# A nanobody against a DUF2185 domain-containing protein

At the centre of this site was a tyrosine, presented on a target loop amid acidic side chains and small hydrophobic patches. The target was a DUF2185 domain-containing protein, and the binder was a nanobody. Every structure and binding outcome here was computed, and none was measured.

Target sequence: MQFSHISAEQGQWIASACSSADPSTVVAQVPVGYERYVRILHPALDENDQLVSWGTVAKSRNHIITAADLFETVAGLDAQGDPVEEDAWVDTDLPLDQLPEDQWQSLIDTLTVDETEDQKYVVGLWAGYAFIEGGERIQIEQEPDPTLSDEENREAYETALAHAQKPAFGPEVLNSAPLELGGGYRNYHLFEADAQFLAEPLWAQTADGAQRQRPALAFSADHRWMLSTEPYDDCTILGGPASLIEAVLKNPNLETIEVGQFTRIGHSNE

Starting nanobody: DVQLVESGGGLVQPGGSLRLSCAASESIRRIRLLAWYRQGPGEQRELVAVISSSKNIEYADSVKGRFTISRDNAKNMVYLLMSNLRPEDTAVYYCNREGGSPWGQGTQVTVSS

Predicted complex (target, then binder):
């Protein structure tokens, strides 16, 4: 068994620890008290859909990345994505809102390499992900298939729509009380998982193939480390023991910057 | 500034479908979050659906399972496919980015019972 639904009580320690934190700080997402914290930066995409690091963008503009930077600052953009510098980097998509699969797997391998085979992890899916309750995108972005009749295209579209609207989970998950963070601003369904599922999530089969959403929350069952990705953010935040954070900082497959627990992300550029 | 122009509204019977379009004057690749909002008569404008630059999606509870948001970065378009429409979906619908440009004219959707 690779994952199973569990009570929101297993994450209440996060809600309790983060409830009074300034929303822009690291400790609003990952509890205060870890020895060290790191931002793991999500790569952007260039105009050819190839991954681009923050470092590459920064170097093109002679910008020194700071621990509090948003990608927009690194790229010479304002918060709305409008260029505000002559040399702004305008030819990329913004960073992915989760780590690519290879980078996620490399991160999890680093976090779990010295743990016993029977170690369990808790993972959280943000309840706002569309695939959970249905209504995730259908393949309406595809043009009609010109080798099919109009009726055949309509039937294919209606079938794709019905599949996209199917919930990923049954009532055991959907009717459960979620973990509420920020007074209900963010709600999560929690699961216990082994290291294999954590490194390579597979939540559901959808019309678009396998649903491999990286968990928005993950922590060791003993709370030794915890990571969080706020929906739509440009980074994943991790707190843990100093030696673990050092290993993540040195991982050549990841772009990282160390942060303090009270760092206010996005505020040093005001 | 990116200008966003809504279209595709109209009069429809309950249970019907409409597809709204939002055309951007410049590249939307640099815009983190694009969204549809709506404002019914005498009501505040409310969020309907959000789509990120990575095409991650969130819906308001009132429209989950009935509405589908999408974005086509190559065509600089955002869409809202509405199905199983109800009288309470009657509103002016707006496309905007989070943190907001000035609001456009919107497009009227009327679901008559």
């Amino acid at each position: 068994m690779q994952f199973s639904h569990i009570s929101a009580e297993q994450g209440q320690w996060i809600a309790s620890a983060c409830s009074s934190a300034d929303p822009s700080t690291v400790v609003a997402q990952v509890p205060v008290g870890y020895e060290r914290y790191v931002r793991i930066l999500h790569p952007a995409l260039d105009e050819n859909d190839q991954l681009v690091s923050w470092g590459t963008v920064a170097k093109s503009r002679n910008h020194i990345i700071t621990a509090a930077d948003l990608f927009e600052t690194v790229a010479g953009l304002d918060a709305q994505g409008d260029p505000v510098e002559e040399d702004a980097w305008v030819d990329t998509d913004l960073p992915l809102d989760q780590l690519p699969e290879d980078q996620w797997q490399s991160l999890i391998d680093t976090l779990t390499v010295d743990e016993t085979e029977d170690q369990k992890y808790v993972v959280g899916l943000w309840a706002g992900y569309a695939f959970i309750e249905g209504g995730e995108r259908i393949q309406i972005e595809q043009e009609p298939d010109p080798t099919l009749s109009d009726e055949e295209n309509r039937e294919a579209y209606e079938t794709a729509l019905a599949h996209a609207q199917k919930p990923a989970f049954g009532p055991e998950v959907l009717n459960s009380a979620p973990l509420e963070l920020g007074g209900g601003y963010r709600n999560y369904h929690l699961f216990e998982a082994d290291a294999q599922f954590l490194a390579e999530p597979l939540w559901a089969q959808t019309a678009d193939g396998a649903q491999r959403q990286r968990p928005a929350l993950a922590f060791s069952a003993d709370h030794r480390w915890m990571l969080s990705t706020e929906p739509y953010d440009d980074c994943t935040i991790l707190g843990g023991p100093a030696s673990l954070i050092e290993a993540v900082l040195k991982n050549p497959n990841l772009e990282t910057i160390e942060v303090g627990q009270f760092t206010r992300i996005g505020h040093s550029n005001e | 500034d990116v200008q966003l122009v809504e279209s595709g509204g109209g009069l429809v019977q309950p249970g019907g479908s409409l597809r709204l379009s939002c055309a951007a004057s410049e590249s939307i690749r640099r815009i983190r979050l694009l969204a549809w909002y709506r404002q019914g008569p005498g009501e505040q404008r409310e969020l309907v659906a959000v789509i990120s630059s990575s095409k991650n999606i969130e819906y308001a509870d009132s429209v989950k399972g009935r509405f589908t948001i999408s974005r086509d970065n190559a065509k600089n378009m955002v869409y809202l496919l509405m199905s199983n429409l109800r009288p309470e979906d009657t509103a002016v619908y707006y496309c905007n980015r989070e943190g907001g440009s000035p609001w456009g004219q919107g497009t009227q959707v009327t679901v008559s019972s």

Numbering runs sequentially along each chain, without an antibody scheme. The tyrosine was target Y232, and the nanobody met it with both CDR1 and CDR2. Each design was compared with the baseline, the best sequence up to that point.

## 1. S53T

Binder S53, in CDR2, only grazed target L94 and P95. Replacing it with threonine was predicted to be neutral, so the baseline stood. T53 packed against L94, but the added methyl group apparently contributed little.

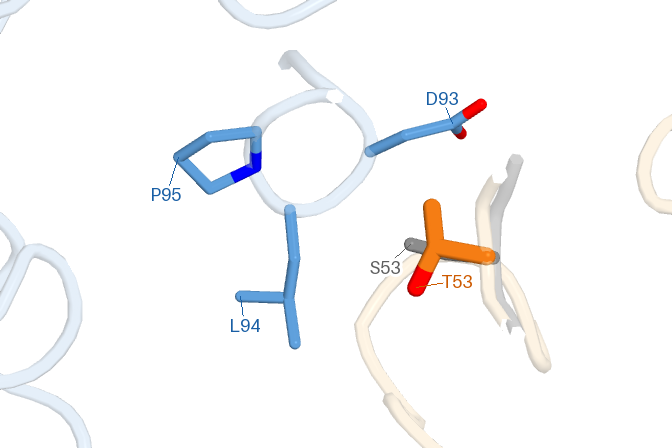
S53T beside target D93, L94 and P95, with the old side chain in gray, the new one in orange and target residues in blue. Each close-up shows one of several predicted models, with close polar atoms joined by dashes; the text follows the consensus of the predictions, so the two can differ.

## 2. R29T

In CDR1, binder R29 formed salt bridges with target D49 and D93 and hydrogen-bonded to the backbone of D46. Threonine here brought a large predicted loss, and the complex could not be modelled reliably. A short, neutral side chain probably lacked the reach and charge to engage these aspartates.

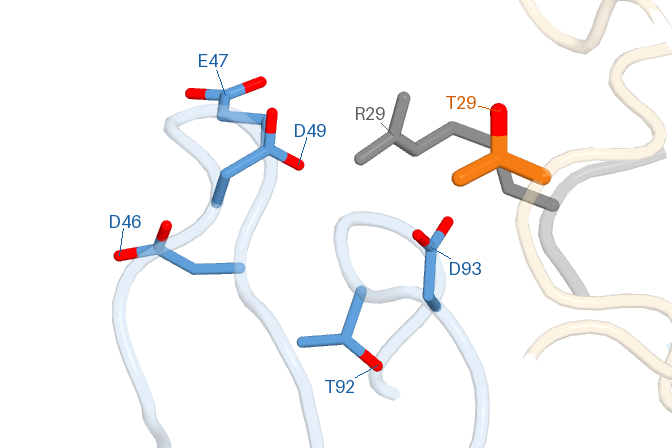
R29T overlaid on the baseline pose, near target D46, D49 and D93.

## 3. R30V

Next door, binder R30 lay against target V90 and hydrogen-bonded to the backbone of G81. Valine was predicted to be strongly deleterious, leaving the nanobody's placement uncertain. It might have suited the hydrophobic V90, but its side chain could not donate a hydrogen bond, which may explain the loss.

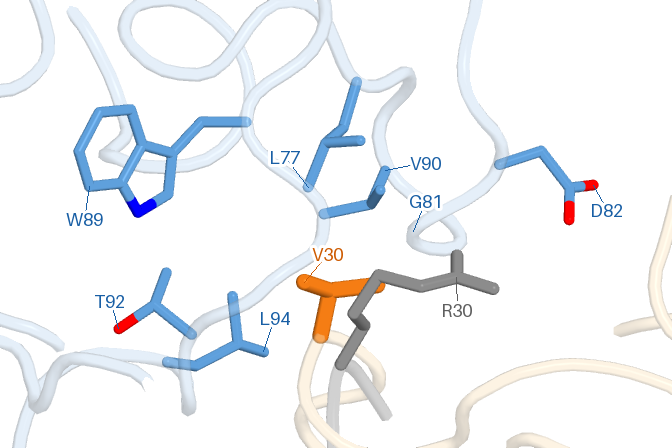
R30V with target L77, G81 and V90.

## 4. R32V, S54R and K55V

Binder R32, in CDR1, paired with target E72 and D234, packed against L94 and hydrogen-bonded to the Y232 backbone. In CDR2, S54 hydrogen-bonded to the backbone of target D97, while K55 had no lasting contact.

Together, the replacements gave a large predicted loss and no dependable pose. Removing the well-connected R32 was a plausible cause, though the design could not separate the three effects.

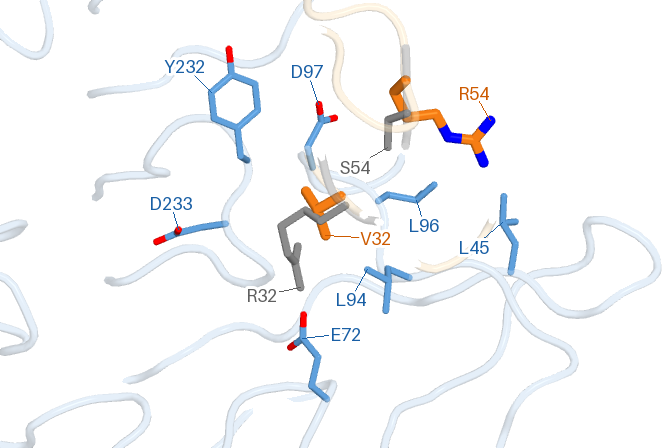
R32V and S54R among target E72, L94, D97 and Y232.

## 5. S53F and R97H

Binder S53 brushed target L94 and P95. R97, in CDR3, made a salt bridge with target D82 and held Q80 through packing and a backbone hydrogen bond.

The pair was predicted to be highly deleterious, and no convincing complex emerged. Histidine, shorter and mostly uncharged, may have lost the link to D82, or phenylalanine may have crowded the L94 loop.

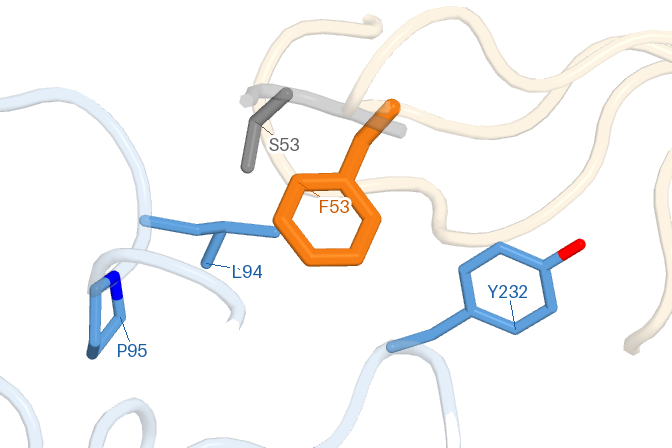
S53F next to target L94, P95 and Y232.

## 6. R32G, L33I and N56R

Here binder R32 was changed along with its neighbour L33, which rested on target Y232, and N56 of CDR2, which lay against target D97 and Y129. The predicted loss was again large, with no trustworthy pose. Glycine offered nothing to the acids that R32 had engaged, although either accompanying replacement could also have mattered.

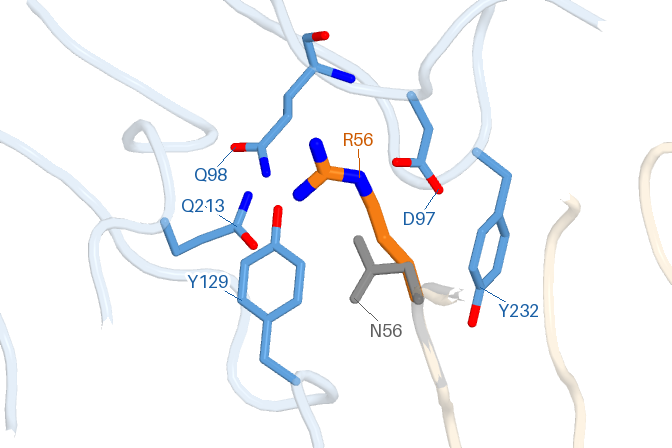
N56R overlaid on the baseline pose, near target D97, Y129 and Y232.

## 7. R32I

This design changed only binder R32, the partner of target E72, D234, L94 and Y232. Isoleucine alone was enough for a large predicted loss, with the binding mode unresolved. Hydrophobic bulk thus seemed a poor substitute for a long, positive hydrogen-bond donor in such acidic surroundings.

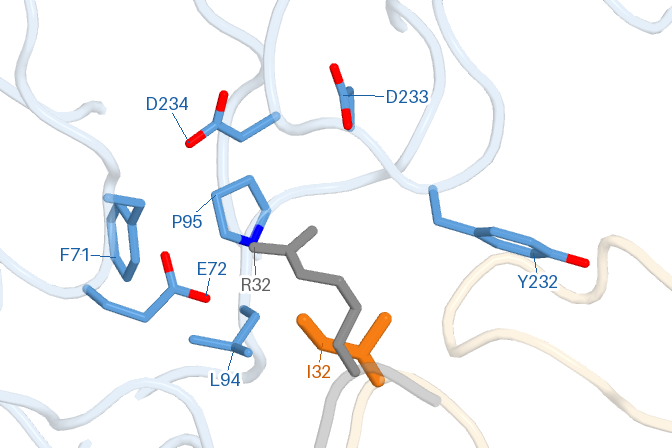
R32I among target E72, L94, Y232 and D234.

## 8. R32K, S54D and I57Q

Binder R32 reached target E72 and D234, S54 bonded to the D97 backbone, and I57, also in CDR2, touched target A130. The combination produced a predicted gain and became the baseline.

K32 gave up the arginine's salt bridges but packed against L94 and Y232 and kept the bond to the Y232 backbone. D54 retained the bond to D97 and added packing there and on L96, despite putting like charges close together. Q57 still touched A130, while framework K64 lost its salt bridge to target E133. The extra packing may have helped, but no single replacement could be credited.

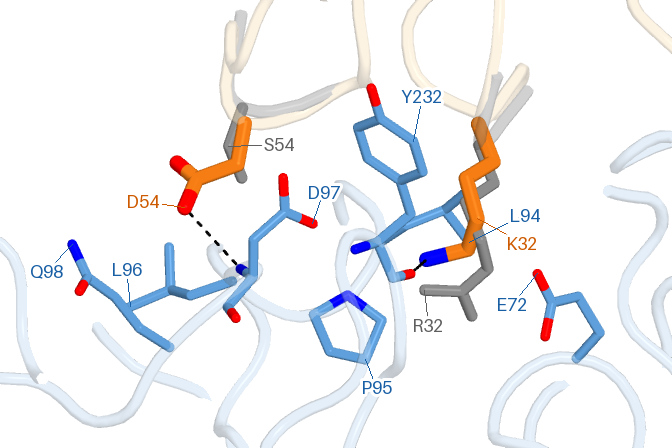
R32K and S54D with target L94, L96, D97 and Y232.

## 9. V50I and E98R

Binder V50, in CDR2, and E98, in CDR3, made only glancing contact with target Y232 and Q80, respectively. These replacements were predicted to be beneficial, and both were carried forward.

I50 still just skimmed Y232, and R98 just reached target N269, so their contacts did not explain the gain. Exchanging a negative charge for a positive one may have suited this acidic surface.

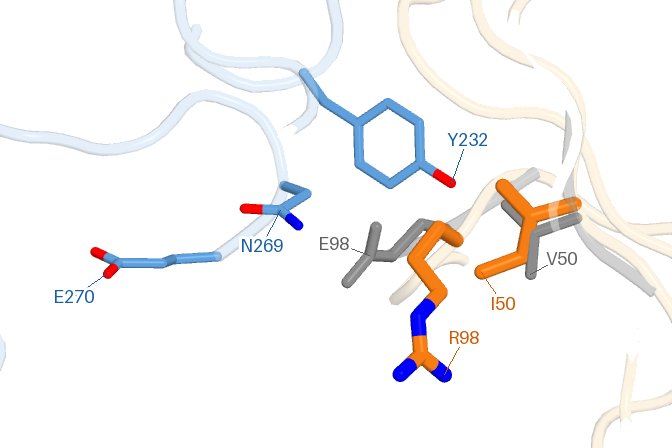
E98R and V50I near target Y232, N269 and E270.

## 10. R29E, L33V and E58Y

In the baseline, binder R29 paired with target D93, and L33 rested on Y232. E58, in CDR2, packed against target W126, hydrogen-bonded to Y232 and made a salt bridge with R186.

A large predicted loss followed, without a credible pose. Glutamate at 29 would be expected to repel D93, and tyrosine at 58 would forfeit the pairing with R186, but the individual costs remained unknown.

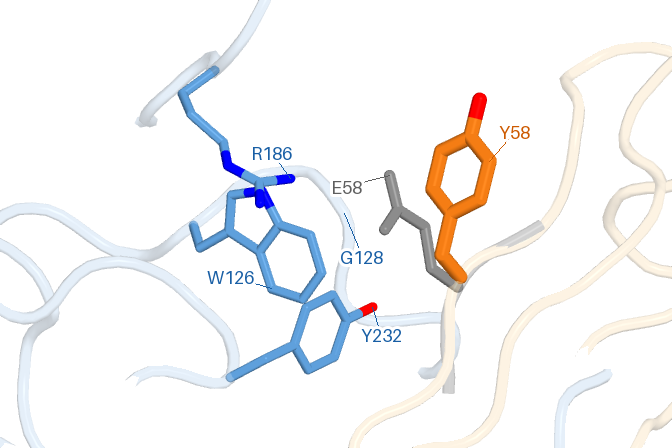
E58Y overlaid on the baseline pose, beside target W126, R186 and Y232.

## 11. K32Y, R97N and R98N

By now, binder K32 made a salt bridge with target D97 and bonded to the backbones of P95 and Y232. Binder R97 held target Q80 and D82, and R98 grazed N269.

This set was predicted to be severely deleterious, and the nanobody found no well-defined position. Stripping three positive charges from a surface facing so many acids was the likely problem.

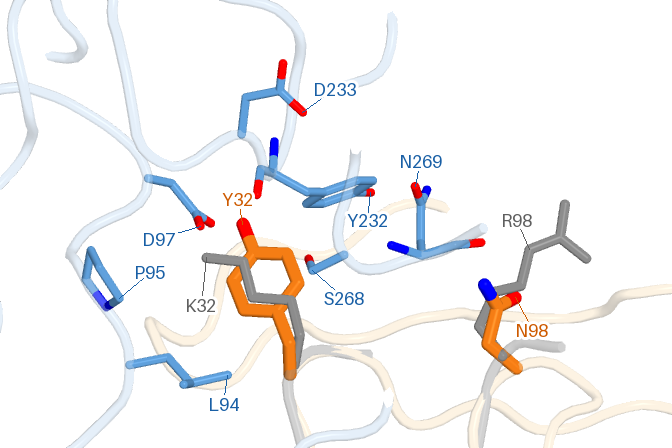
K32Y and R98N overlaid on the baseline pose, with target D97, Y232 and N269.

## 12. K32T and L33Y

Binder K32 and L33 both packed against target Y232, with the lysine also touching L94 and S268. Their replacement caused a large predicted loss and left the pose in doubt. Threonine was probably too short to reproduce the lysine's polar contacts, and tyrosine may have crowded Y232.

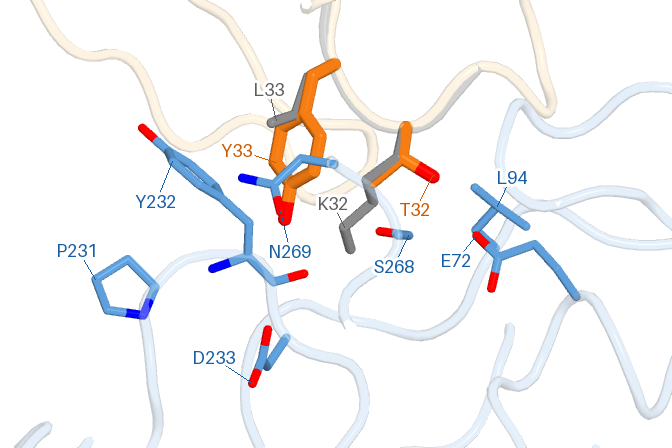
K32T and L33Y overlaid on the baseline pose, around target L94, Y232 and S268.

## 13. D54E

Binder D54 sat against target L96 and D97, bonded to the latter's backbone. One extra methylene was predicted to be strongly deleterious, and no reliable complex was obtained. Because the charge was unchanged, length was the likely issue: glutamate may have spoiled the close fit or pushed its carboxylate toward that of D97.

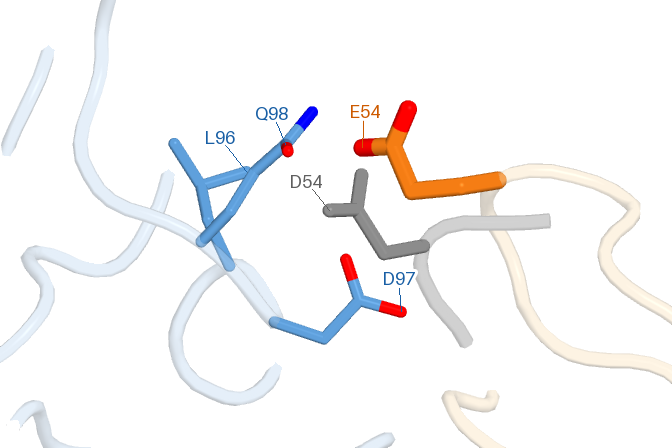
D54E beside target L96, D97 and Q98.

## 14. L33I, D54Y and Y59E

Binder L33 contacted target Y232, D54 contacted L96 and D97, and Y59, in CDR2, lay on A130. The result was a large predicted loss, this time with a shifted pose.

I33 barely reached Y232, and E59 had no consistent partner. Y54 packed along target L96, D97 and Q98 but lacked the backbone hydrogen bond. Binder R29 lost D93, while R30 left L77 for L45 and E47. The new contacts apparently did not compensate for those surrendered.

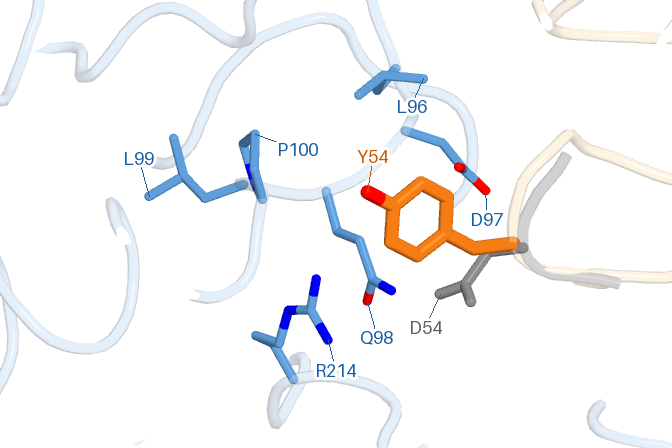
D54Y with target L96, D97 and Q98, the old binder superimposed on the new pose.

## 15. R30T

In the baseline, binder R30 packed against target L77 and V90 and hydrogen-bonded to the V90 backbone. Threonine gave a predicted gain and was kept.

T30 nestled against L77 and G81, hydrogen-bonding to the G81 backbone. Elsewhere, binder L33 and R98 gained backbone hydrogen bonds with target N269, and S53 settled against L94. Threonine resembles valine in shape, so its hydroxyl plausibly made the difference, although valine had been tried on an earlier baseline.

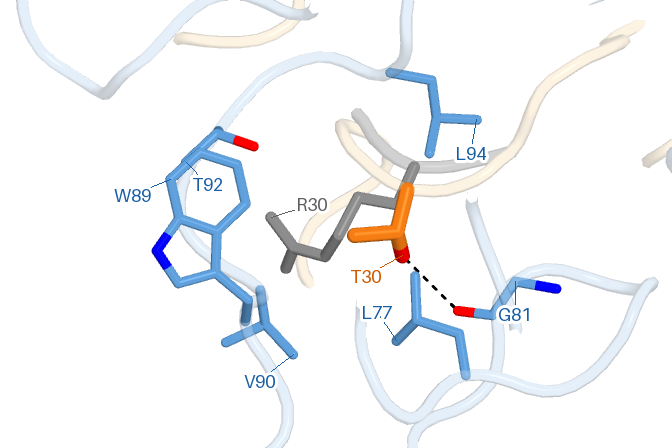
R30T with target L77, G81 and V90.

## What the target favored

The best design overall carried R30T, R32K, V50I, S54D, I57Q and E98R. It showed a large predicted gain over the starting nanobody, with a confidently modelled interface.

Final nanobody: DVQLVESGGGLVQPGGSLRLSCAASESIRTIKLLAWYRQGPGEQRELVAIISSDKNQEYADSVKGRFTISRDNAKNMVYLLMSNLRPEDTAVYYCNRRGGSPWGQGTQVTVSS

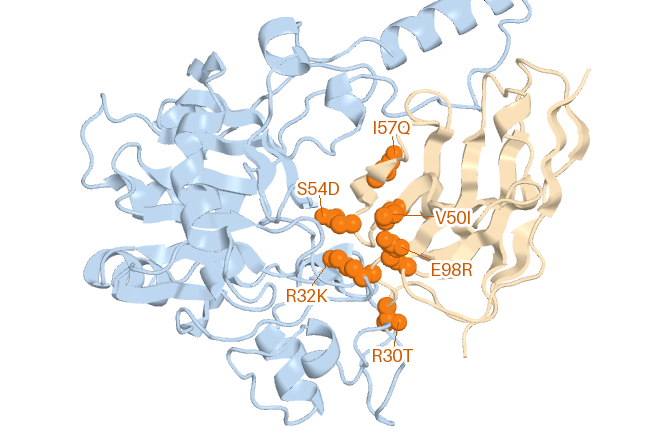
The whole final complex, with the target in pale blue, the binder in pale orange and side chains that differ from the start as orange spheres.

The predictions favored long, positive side chains at binder 29, facing target D93, and at 32, beside Y232 and D97. At 30 they favored a compact hydrogen-bond donor near G81, and at 54 a short polar residue against the D97 backbone.

Binder L33, S52, N56 and E58 completed the contacts around target Y232, while R97 paired with D82 and R98 reached N269 and E270. None of these was tested alone, so the case for keeping them was less direct.

The predictions argued against removing the positive charge at 29 or 32, placing a purely hydrophobic side chain at 30, or lengthening the side chain at 54.